# Antibody Fv variants against a Microviridae nonstructural protein

Target, nonstructural protein from Microviridae sp.: MQKVICSVRDITANVYSNPFTSQNVQTAMRDFAHACRDEASQLFKNPEDFQLFQLGTFDDDLGVIVGSEPKLVANATQFSLSKGE

Starting Fv, numbered sequentially along each chain: VH: DVQLQESGPSLVKPSQTLSLTCSVTGDSIEDSLWSWIRKFPGNRLEYMGYVFDEEFKRYNPSLKSRISITRDTSKNQYYLDLNSVTTEDTATYYCANSNFEYWGQGTLVTVSA VL: DIVLTQSPATLSVTPGNSVSLSCRASQSLRLTLHWYQQKSHESPRLLIKYANQRHSGIPSRFRGRGRGTRFRLSINSVETEDFGMYFCQQISKLPYTFGGGTKLEIK

Folding the sequences together gives this model.
């Protein structure tokens, strides 16, 4: 089956995190949104700095990684809670 | 290679619902957030909101409960519904992808009796 | 909502000269500001993302700078195809907002 390979980009540092796999983009999005709401995470503390990207796919039957141009999935600011909510 | 195209009526009467479709080719809508933006006469742009799925969507508070953004992944389309329109909703409506690098051509919607 | 104030409203320039457009935010955006060009009857065209990152295919004469509340778009040696409207957009906080625009026109 094909999984997605994702990374969190730090815009200020201009660096991508170590890549990680998810079953699909929706799963990666849900995990990212949860991290954006976790008060202990940097994504909660500094949402302007972070983006979720898809970097490619991983086929776990064939053991093949296929990379692509980084594709923006979401900005952390799209999941931040508004002040005074 | 990603292309977006708005479609729908160009004239809507006050109090009716404005309904627009964004058709996407060259990419699957399942994997990104998709936005609606409008430009009023006088060059004022307004971000209306985004949808990813039923769980992840956010709307501009200025539109309150009048707005709904939905999707149909089998047709690779996103939709805008804006209820109870007035002449102040006359604008060019754009769909755009999550990083705003791809925009539709825009469709002018006039709200007039 | 975060207010973006663009100045000047209109900027007249002779082709070949350089210009600088201003966008000021009502609160810190850090780097989360985009710049767009929009010509008559066209969609917005993304020029600069995150204050200073030129989008793919954008000529090097376009440069963005700034952070926090003050941002500038520079166009070195303006060409005739550069005339049109320029907008800044913040993506720091929902709802995302746009500036009122600067019209770049031939002098």
């Amino acid at each position: 089956m094909q999984k997605v390979i994702c990374s969190v980009r730090d815009i200020t540092a201009n660096v991508y995190s170590n890549p990680f796999t998810s079953q699909n983009v929706q799963t990666a999005m849900r995990d990212f949104a949860h991290a954006c709401r976790d008060e202990a995470s940097q994504l909660f503390k500094n949402p302007e700095d972070f983006q979720l990207f898809q970097l490619g796919t991983f086929d776990d039957d064939l053991g093949v990684i296929v990379g692509s141009e980084p594709k923006l999935v979401a900005n952390a600011t799209q999941f931040s809670l508004s002040k005074g909510e | 290679d990603v292309q977006l195209q708005e479609s729908g009526p160009s004239l809507v009467k006050p109090s009716q619902t404005l309904s627009l479709t964004c058709s996407v080719t060259g990419d699957s809508i399942e994997d990104s957030l998709w936005s609606w933006i409008r430009k009023f006469p006088g060059n004022r742009l307004e971000y209306m909101g985004y949808v990813f799925d039923e769980e992840f969507k956010r709307y501009n508070p200025s539109l309150k409960s009048r707005i709904s953004i939905t999707r149909d992944t089998s047709k690779n389309q996103y939709y805008l519904d804006l209820n109870s329109v007035t002449t102040e909703d006359t604008a060019t409506y754009y769909c755009a992808n999550s990083n705003f690098e791809y925009w539709g051509q825009g469709t002018l919607v006039t709200v007039s009796a | 909502d975060i207010v973006l104030t663009q100045s000047p409203a209109t900027l007249s320039v002779t082709p070949g000269n350089s210009v600088s457009l201003s966008c000021r935010a009502s609160q810190s955006l850090r780097l989360t500001l985009h710049w767009y060009q929009q010509k008559s009857h066209e969609s917005p065209r993304l020029l600069i993302k995150y204050a200073n990152q030129r989008h793919s295919g954008i000529p090097s004469r376009f440069r963005g700078r700034g952070r926090g509340t003050r941002f500038r778009l520079s166009i070195n040696s303006v060409e005739t195809e550069d005339f049109g409207m320029y907008f800044c957009q913040q993506i720091s906080k929902l709802p995302y907002t746009f500036g009122g625009g600067t019209k770049l026109e031939i002098k």

All structures and binding outcomes described here are computed predictions, not measurements.

## Contacts across both chains

Step 1 combines heavy D27L and L33F with light Y50W and I91N. Initially, heavy D27 pairs with target K71, and heavy L33 rests on target M29, A74 and Q78. Light Y50 hydrogen-bonds to target Q51 and N75, as the light I91 backbone does to target T77. The predicted interface is far worse than that of the starting design, which remains the parent sequence. No reliable pose emerges, although the larger rings may crowd the site.

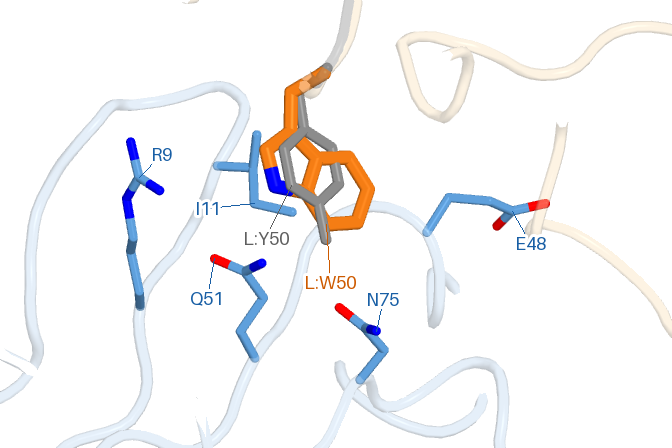
Light Y50W overlaid on the parent pose, with the old side chain gray, the new one orange, and target R9, I11, E48, Q51 and N75 blue. In every panel, a dashed line is a polar contact in that particular model; the discussion ignores those that don't recur across predictions.

Step 2 introduces heavy L33G, F52R and R58G with light Y50P. Besides revisiting two positions, it replaces heavy F52, which lies against target Q26 and M29, and heavy R58, which hydrogen-bonds to the target Q78 backbone. Modeling suggests a large loss of affinity, and the variant is dropped. Its placement is uncertain, but removing two rings and a leucine plausibly costs too much packing.

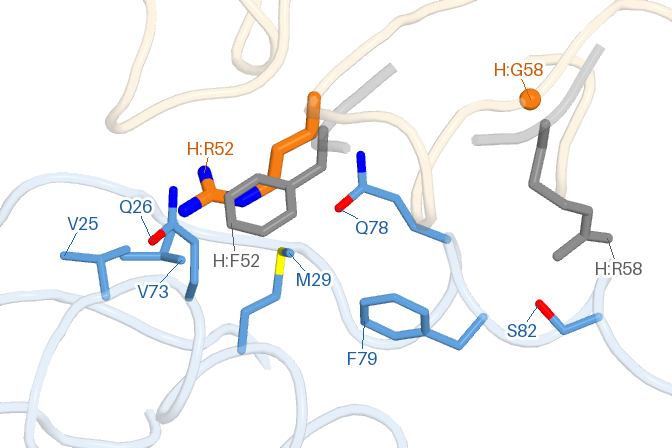
Heavy F52R and R58G with target Q26, M29, Q78 and F79.

Step 3 pairs heavy R58F, at that Q78 contact, with light R30K, where arginine hydrogen-bonds to target N46 and forms a salt bridge with target D49. With these substitutions, binding would probably improve, and both enter the parent sequence. Lysine keeps the salt bridge, while phenylalanine makes no stable contact. Heavy D53 exchanges a hydrogen bond to target Q26 for a salt bridge with target R30, so the benefit may be indirect.

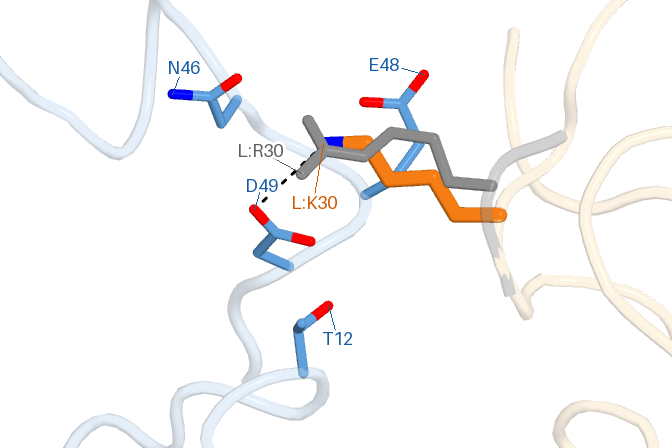
Light R30K with target N46, E48 and D49.

## The CDR-H2 charge pair and the interface rim

Step 4 tests heavy D53Y, replacing the CDR-H2 aspartate paired with target R30. The variant is predicted to bind less strongly than the parent sequence and is not kept. Tyrosine lies against the arginine but cannot balance its charge, and heavy E55 loses target H34. These lost polar interactions likely explain the decline.

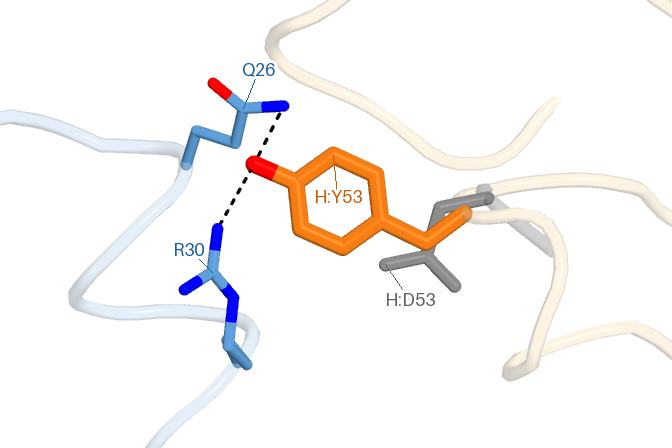
Heavy D53Y with target Q26 and R30.

Step 5 makes light L31Y in CDR-L1, where leucine only grazes target I11. The substitution leaves the predicted interaction essentially alone and is not adopted. Tyrosine merely brushes target T12, suggesting a position too peripheral for a ring to add useful packing.

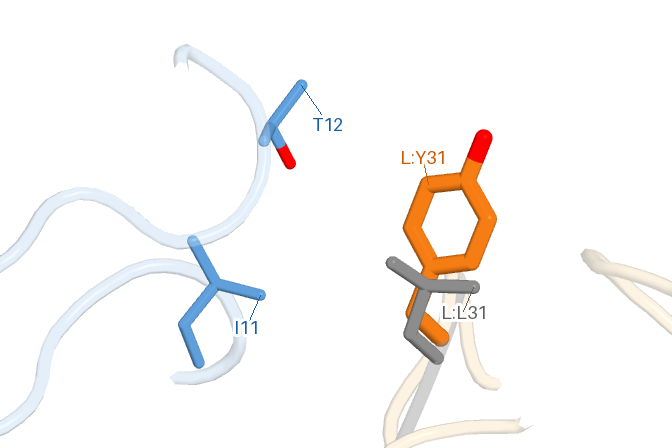
Light L31Y with target I11 and T12.

Step 6 makes light Q53H in CDR-L2, at a marginal contact with target R9. The modeled interface is about equal to that of the parent sequence, so glutamine stays. Histidine finds no lasting partner, and the original contact probably contributes little.

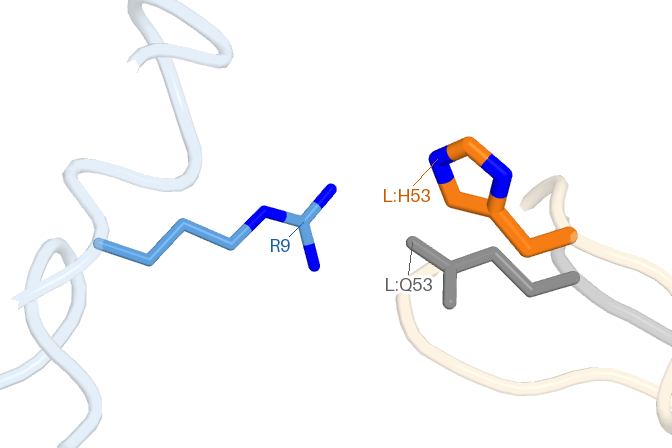
Light Q53H with target R9.

Step 7 tests heavy D31N in CDR-H1, where aspartate touches target V25 and hydrogen-bonds to target Q26. Modeling suggests that affinity is retained, and the parent sequence is unchanged. The similarly shaped asparagine keeps the packing but loses the hydrogen bond, which appears dispensable.

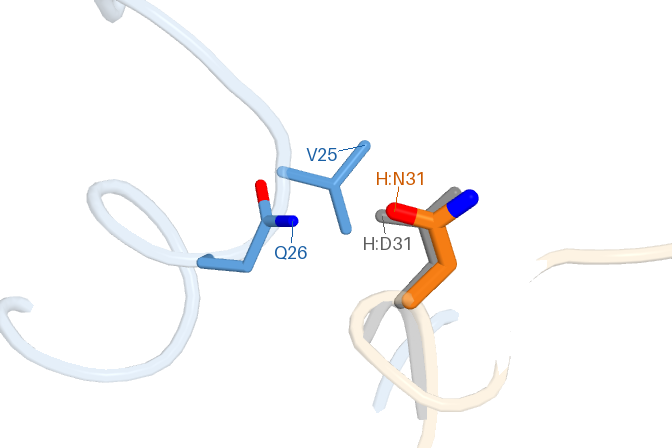
Heavy D31N with target V25 and Q26.

## The heavy-chain loops and CDR-L3

Step 8 combines heavy D27K, D31G and E55D with light Y96F. The three heavy-chain acids engage target K71, V25 with Q26, and H34, respectively, while light Y96 hydrogen-bonds to target T77 and rests on target Q78. If these substitutions were made, binding would be expected to suffer, so the set is rejected. Lysine loses the salt bridge, glycine makes only glancing contacts, aspartate makes a backbone hydrogen bond with target R37, and phenylalanine stays packed. Charge reversal opposite target K71 is one possible cause.

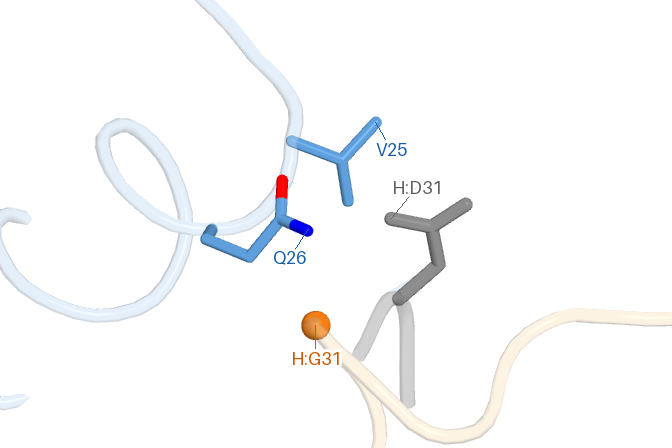
Heavy D31G with target V25 and Q26.

Step 9 isolates light Y96F, removing the hydroxyl from the CDR-L3 tyrosine bonded to target T77. The variant is predicted to bind more strongly and becomes the parent sequence. Phenylalanine sits against target T77 and Q78, suggesting that the hydrogen bond does not repay the cost of burying a polar group. The loss in step 8 therefore probably stems from its heavy-chain substitutions.

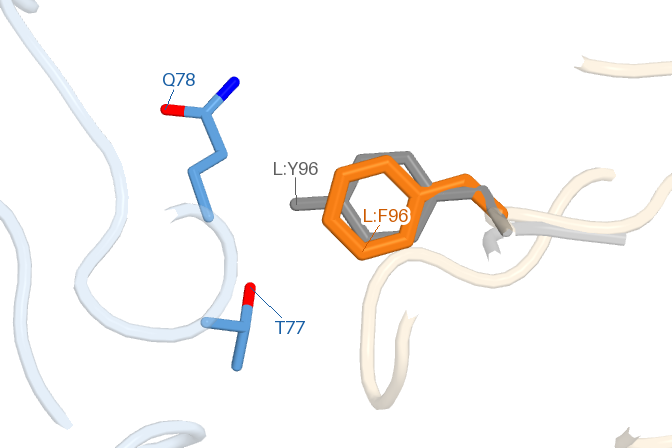
Light Y96F with target T77 and Q78.

Step 10 introduces heavy S32H and L33M in CDR-H1, where serine skims target M29 and leucine now contacts target Q78 and F79. The pair leaves predicted binding much as it is and is not retained. Methionine also reaches target A74, and histidine grazes target M29 and K71. Hydrogen bonds lost elsewhere, to target Q26 and V73, may offset the extra packing.

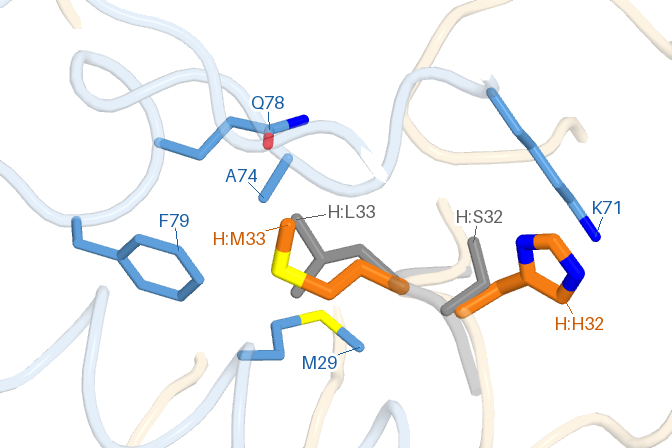
Heavy S32H and L33M with target M29, K71, A74, Q78 and F79.

Step 11 combines heavy F52L, F56R and N99S with light L31F. Heavy F52 contacts target M29, heavy F56 spans target A33, H34, R37 and F79, heavy N99 meets target L72, and light L31 grazes target I11. The predicted interface is far worse than that of the parent sequence, which stands. Without a dependable pose the cause is unclear, but losing both CDR-H2 rings and placing arginine near target R37 could be costly.

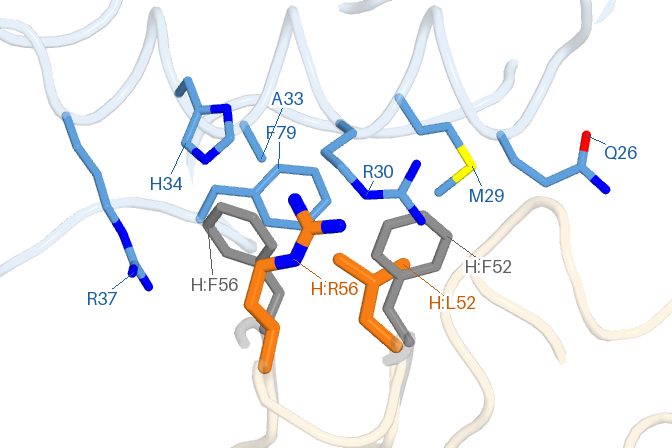
Heavy F52L and F56R overlaid on the parent pose, with target M29, A33, H34, R37 and F79.

## CDR-L1 and the heavy-chain contacts

Step 12 tests light T32Y, where threonine rests against target E48. Modeling suggests that the binder keeps about the same affinity, and the parent sequence is unaltered. Tyrosine adds a hydrogen bond to the target E48 backbone and contact with target N75. The heavy chain, however, loses polar contacts to target K71, Q26 and V73, possibly canceling the gain.

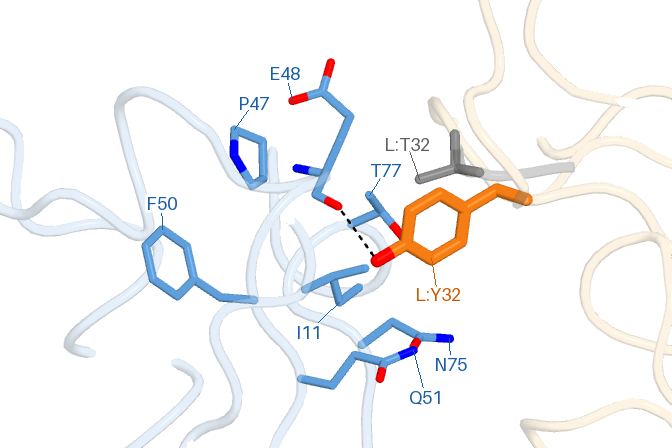
Light T32Y with target I11, E48, N75 and T77.

Step 13 combines heavy Y50L with light T32K, I91V and L94M. Heavy Y50 and light L94 contact target Q78, the tyrosine also bonding to its backbone, while light T32 and I91 engage target E48 and T77, respectively. With these changes, binding would be expected to fall sharply, and none is kept. The hydrogen bonds from heavy 50 and light 91 disappear, although lysine bonds to the target E48 backbone and methionine reaches target L81. The lost bonds may matter, but no single cause is isolated.

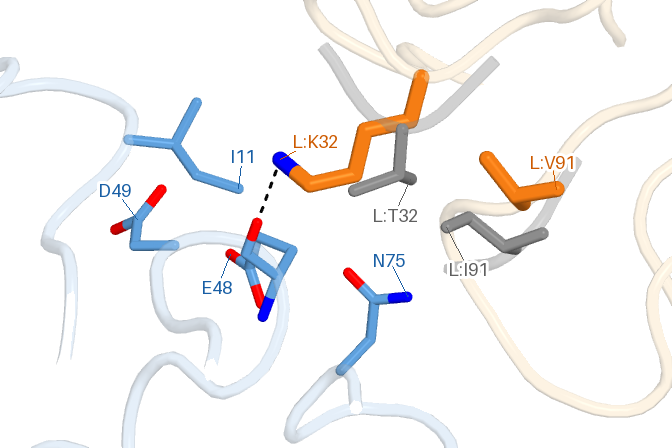
Light T32K and I91V with target I11, E48, D49 and N75.

Step 14 makes heavy E30T in CDR-H1, where glutamate touches and hydrogen-bonds to target Q26. The variant is predicted to bind about as strongly as the parent sequence, which is retained. Threonine preserves only the packing, again suggesting that hydrogen bonds to target Q26 count for little.

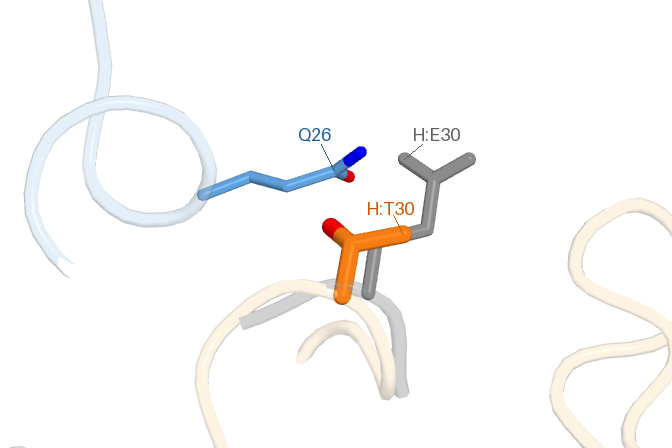
Heavy E30T with target Q26.

Step 15 introduces heavy E30S, L33Y, D53Q and N99V, at contacts with target Q26, Q78 with F79, R30, and L72, respectively. The set weakens the predicted interaction and is discarded. Tyrosine gains a hydrogen bond to target Q78 and valine extends to target V73 and A74, but serine loses contact and glutamine only rests against target R30. As in step 4, losing that salt bridge is a plausible contributor.

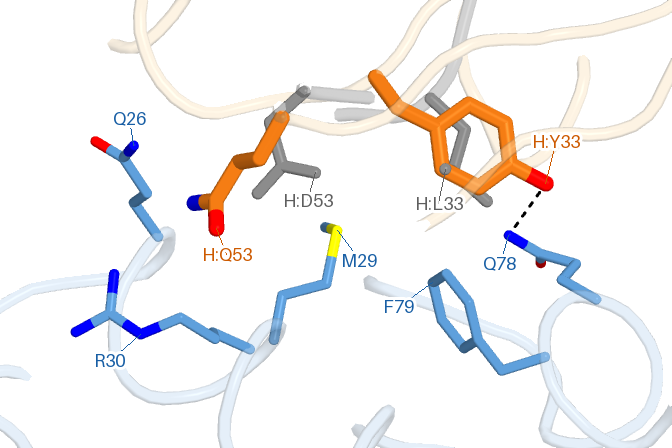
Heavy L33Y and D53Q with target R30, Q78 and F79.

Step 16 tests light T32R, again replacing the threonine beside target E48. The computed interface is far worse than that of the parent sequence, and arginine is rejected. It bonds to the target E48 backbone and pairs with target D49, contacts that do not explain the result. Light Y50 loses packing against target I11 and Q51, and heavy S98 loses its bond to target V73, so the long cation may disturb the wider fit.

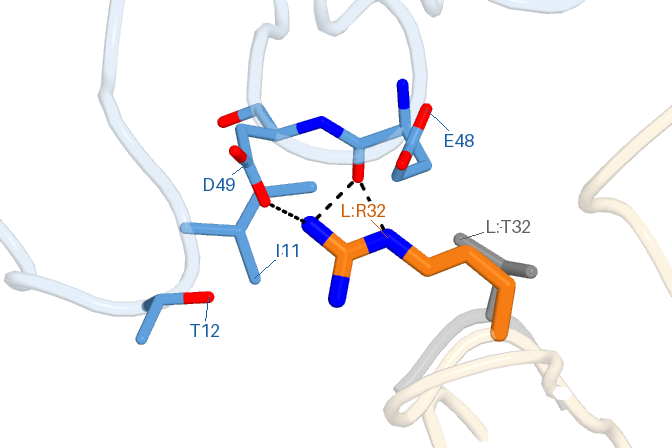
Light T32R with target I11, T12, E48 and D49.

Step 17 pairs heavy F56L, at the ring covering target A33, H34, R37 and F79, with light K30L, at the lysine engaging target E48 and D49. Modeling suggests a loss of affinity, and neither is carried forward. Heavy L56 reaches only target A33, and light L30 only target E48. Reduced packing, the missing salt bridge to target D49, or both may be responsible.

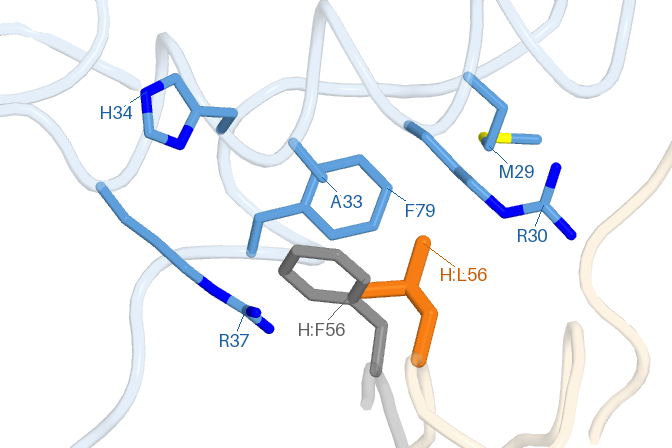
Heavy F56L with target A33, H34, R37 and F79.

Step 18 combines heavy E30T, S98G and N99L with light T32Y. In CDR-H3, heavy S98 hydrogen-bonds to target V73 and Q78, and heavy N99 touches target L72. Heavy E30 and light T32 meet target Q26 and E48, respectively. With all four substitutions, binding would be expected to improve, and they are adopted.

Heavy T30 still touches target Q26, heavy G98 keeps the backbone bond to target Q78, and heavy L99 gives target L72 a nonpolar partner. Light Y32 spreads across target I11, E48, N75 and T77. Since heavy E30T and light T32Y are each neutral alone, the gain probably reflects the CDR-H3 substitutions or the combination.

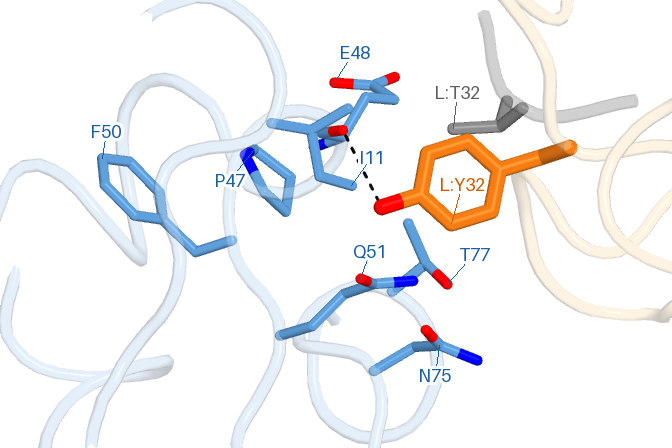
Light T32Y with target I11, E48, Q51, N75 and T77.

## The whole interface

The step 18 design is the best overall and is predicted to bind far better than the start. It carries heavy E30T, R58F, S98G and N99L, with light R30K, T32Y and Y96F.

Final sequence: VH: DVQLQESGPSLVKPSQTLSLTCSVTGDSITDSLWSWIRKFPGNRLEYMGYVFDEEFKFYNPSLKSRISITRDTSKNQYYLDLNSVTTEDTATYYCANGLFEYWGQGTLVTVSA VL: DIVLTQSPATLSVTPGNSVSLSCRASQSLKLYLHWYQQKSHESPRLLIKYANQRHSGIPSRFRGRGRGTRFRLSINSVETEDFGMYFCQQISKLPFTFGGGTKLEIK

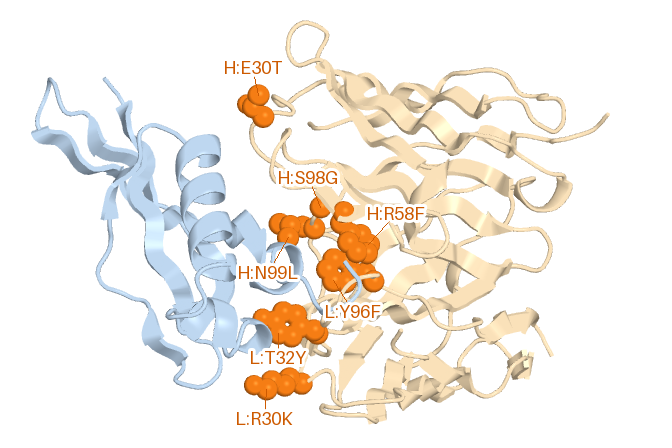
The final complex, with the target pale blue, the binder pale orange, and side chains that differ from the start as orange spheres.

The predictions favor a largely nonpolar center around target Q78 and F79, built from heavy L33, heavy Y50 and light F96, where phenylalanine outperforms tyrosine. Backbone hydrogen bonds from heavy G98 and light I91 hold target Q78 and T77. The favored design also places rings at heavy 52 and 56 along the target helix from M29 to R37, tyrosines at light 32 and 50 near target N75, and leucine at heavy 99 against target L72, though support for these comes from combined substitutions.

At the edges, the predictions favor complementary charges: aspartate at heavy 53 for target R30 and, less certainly, a basic residue at light 30 for target D49. Heavy 30 and 31 and light 31 and 53 tolerate the single substitutions tried. The models argue against arginine, and possibly lysine, at light 32, against neutralizing heavy 53, and against stripping rings from CDR-H2. An added hydrogen bond or salt bridge does not ensure better predicted binding when contacts elsewhere are lost.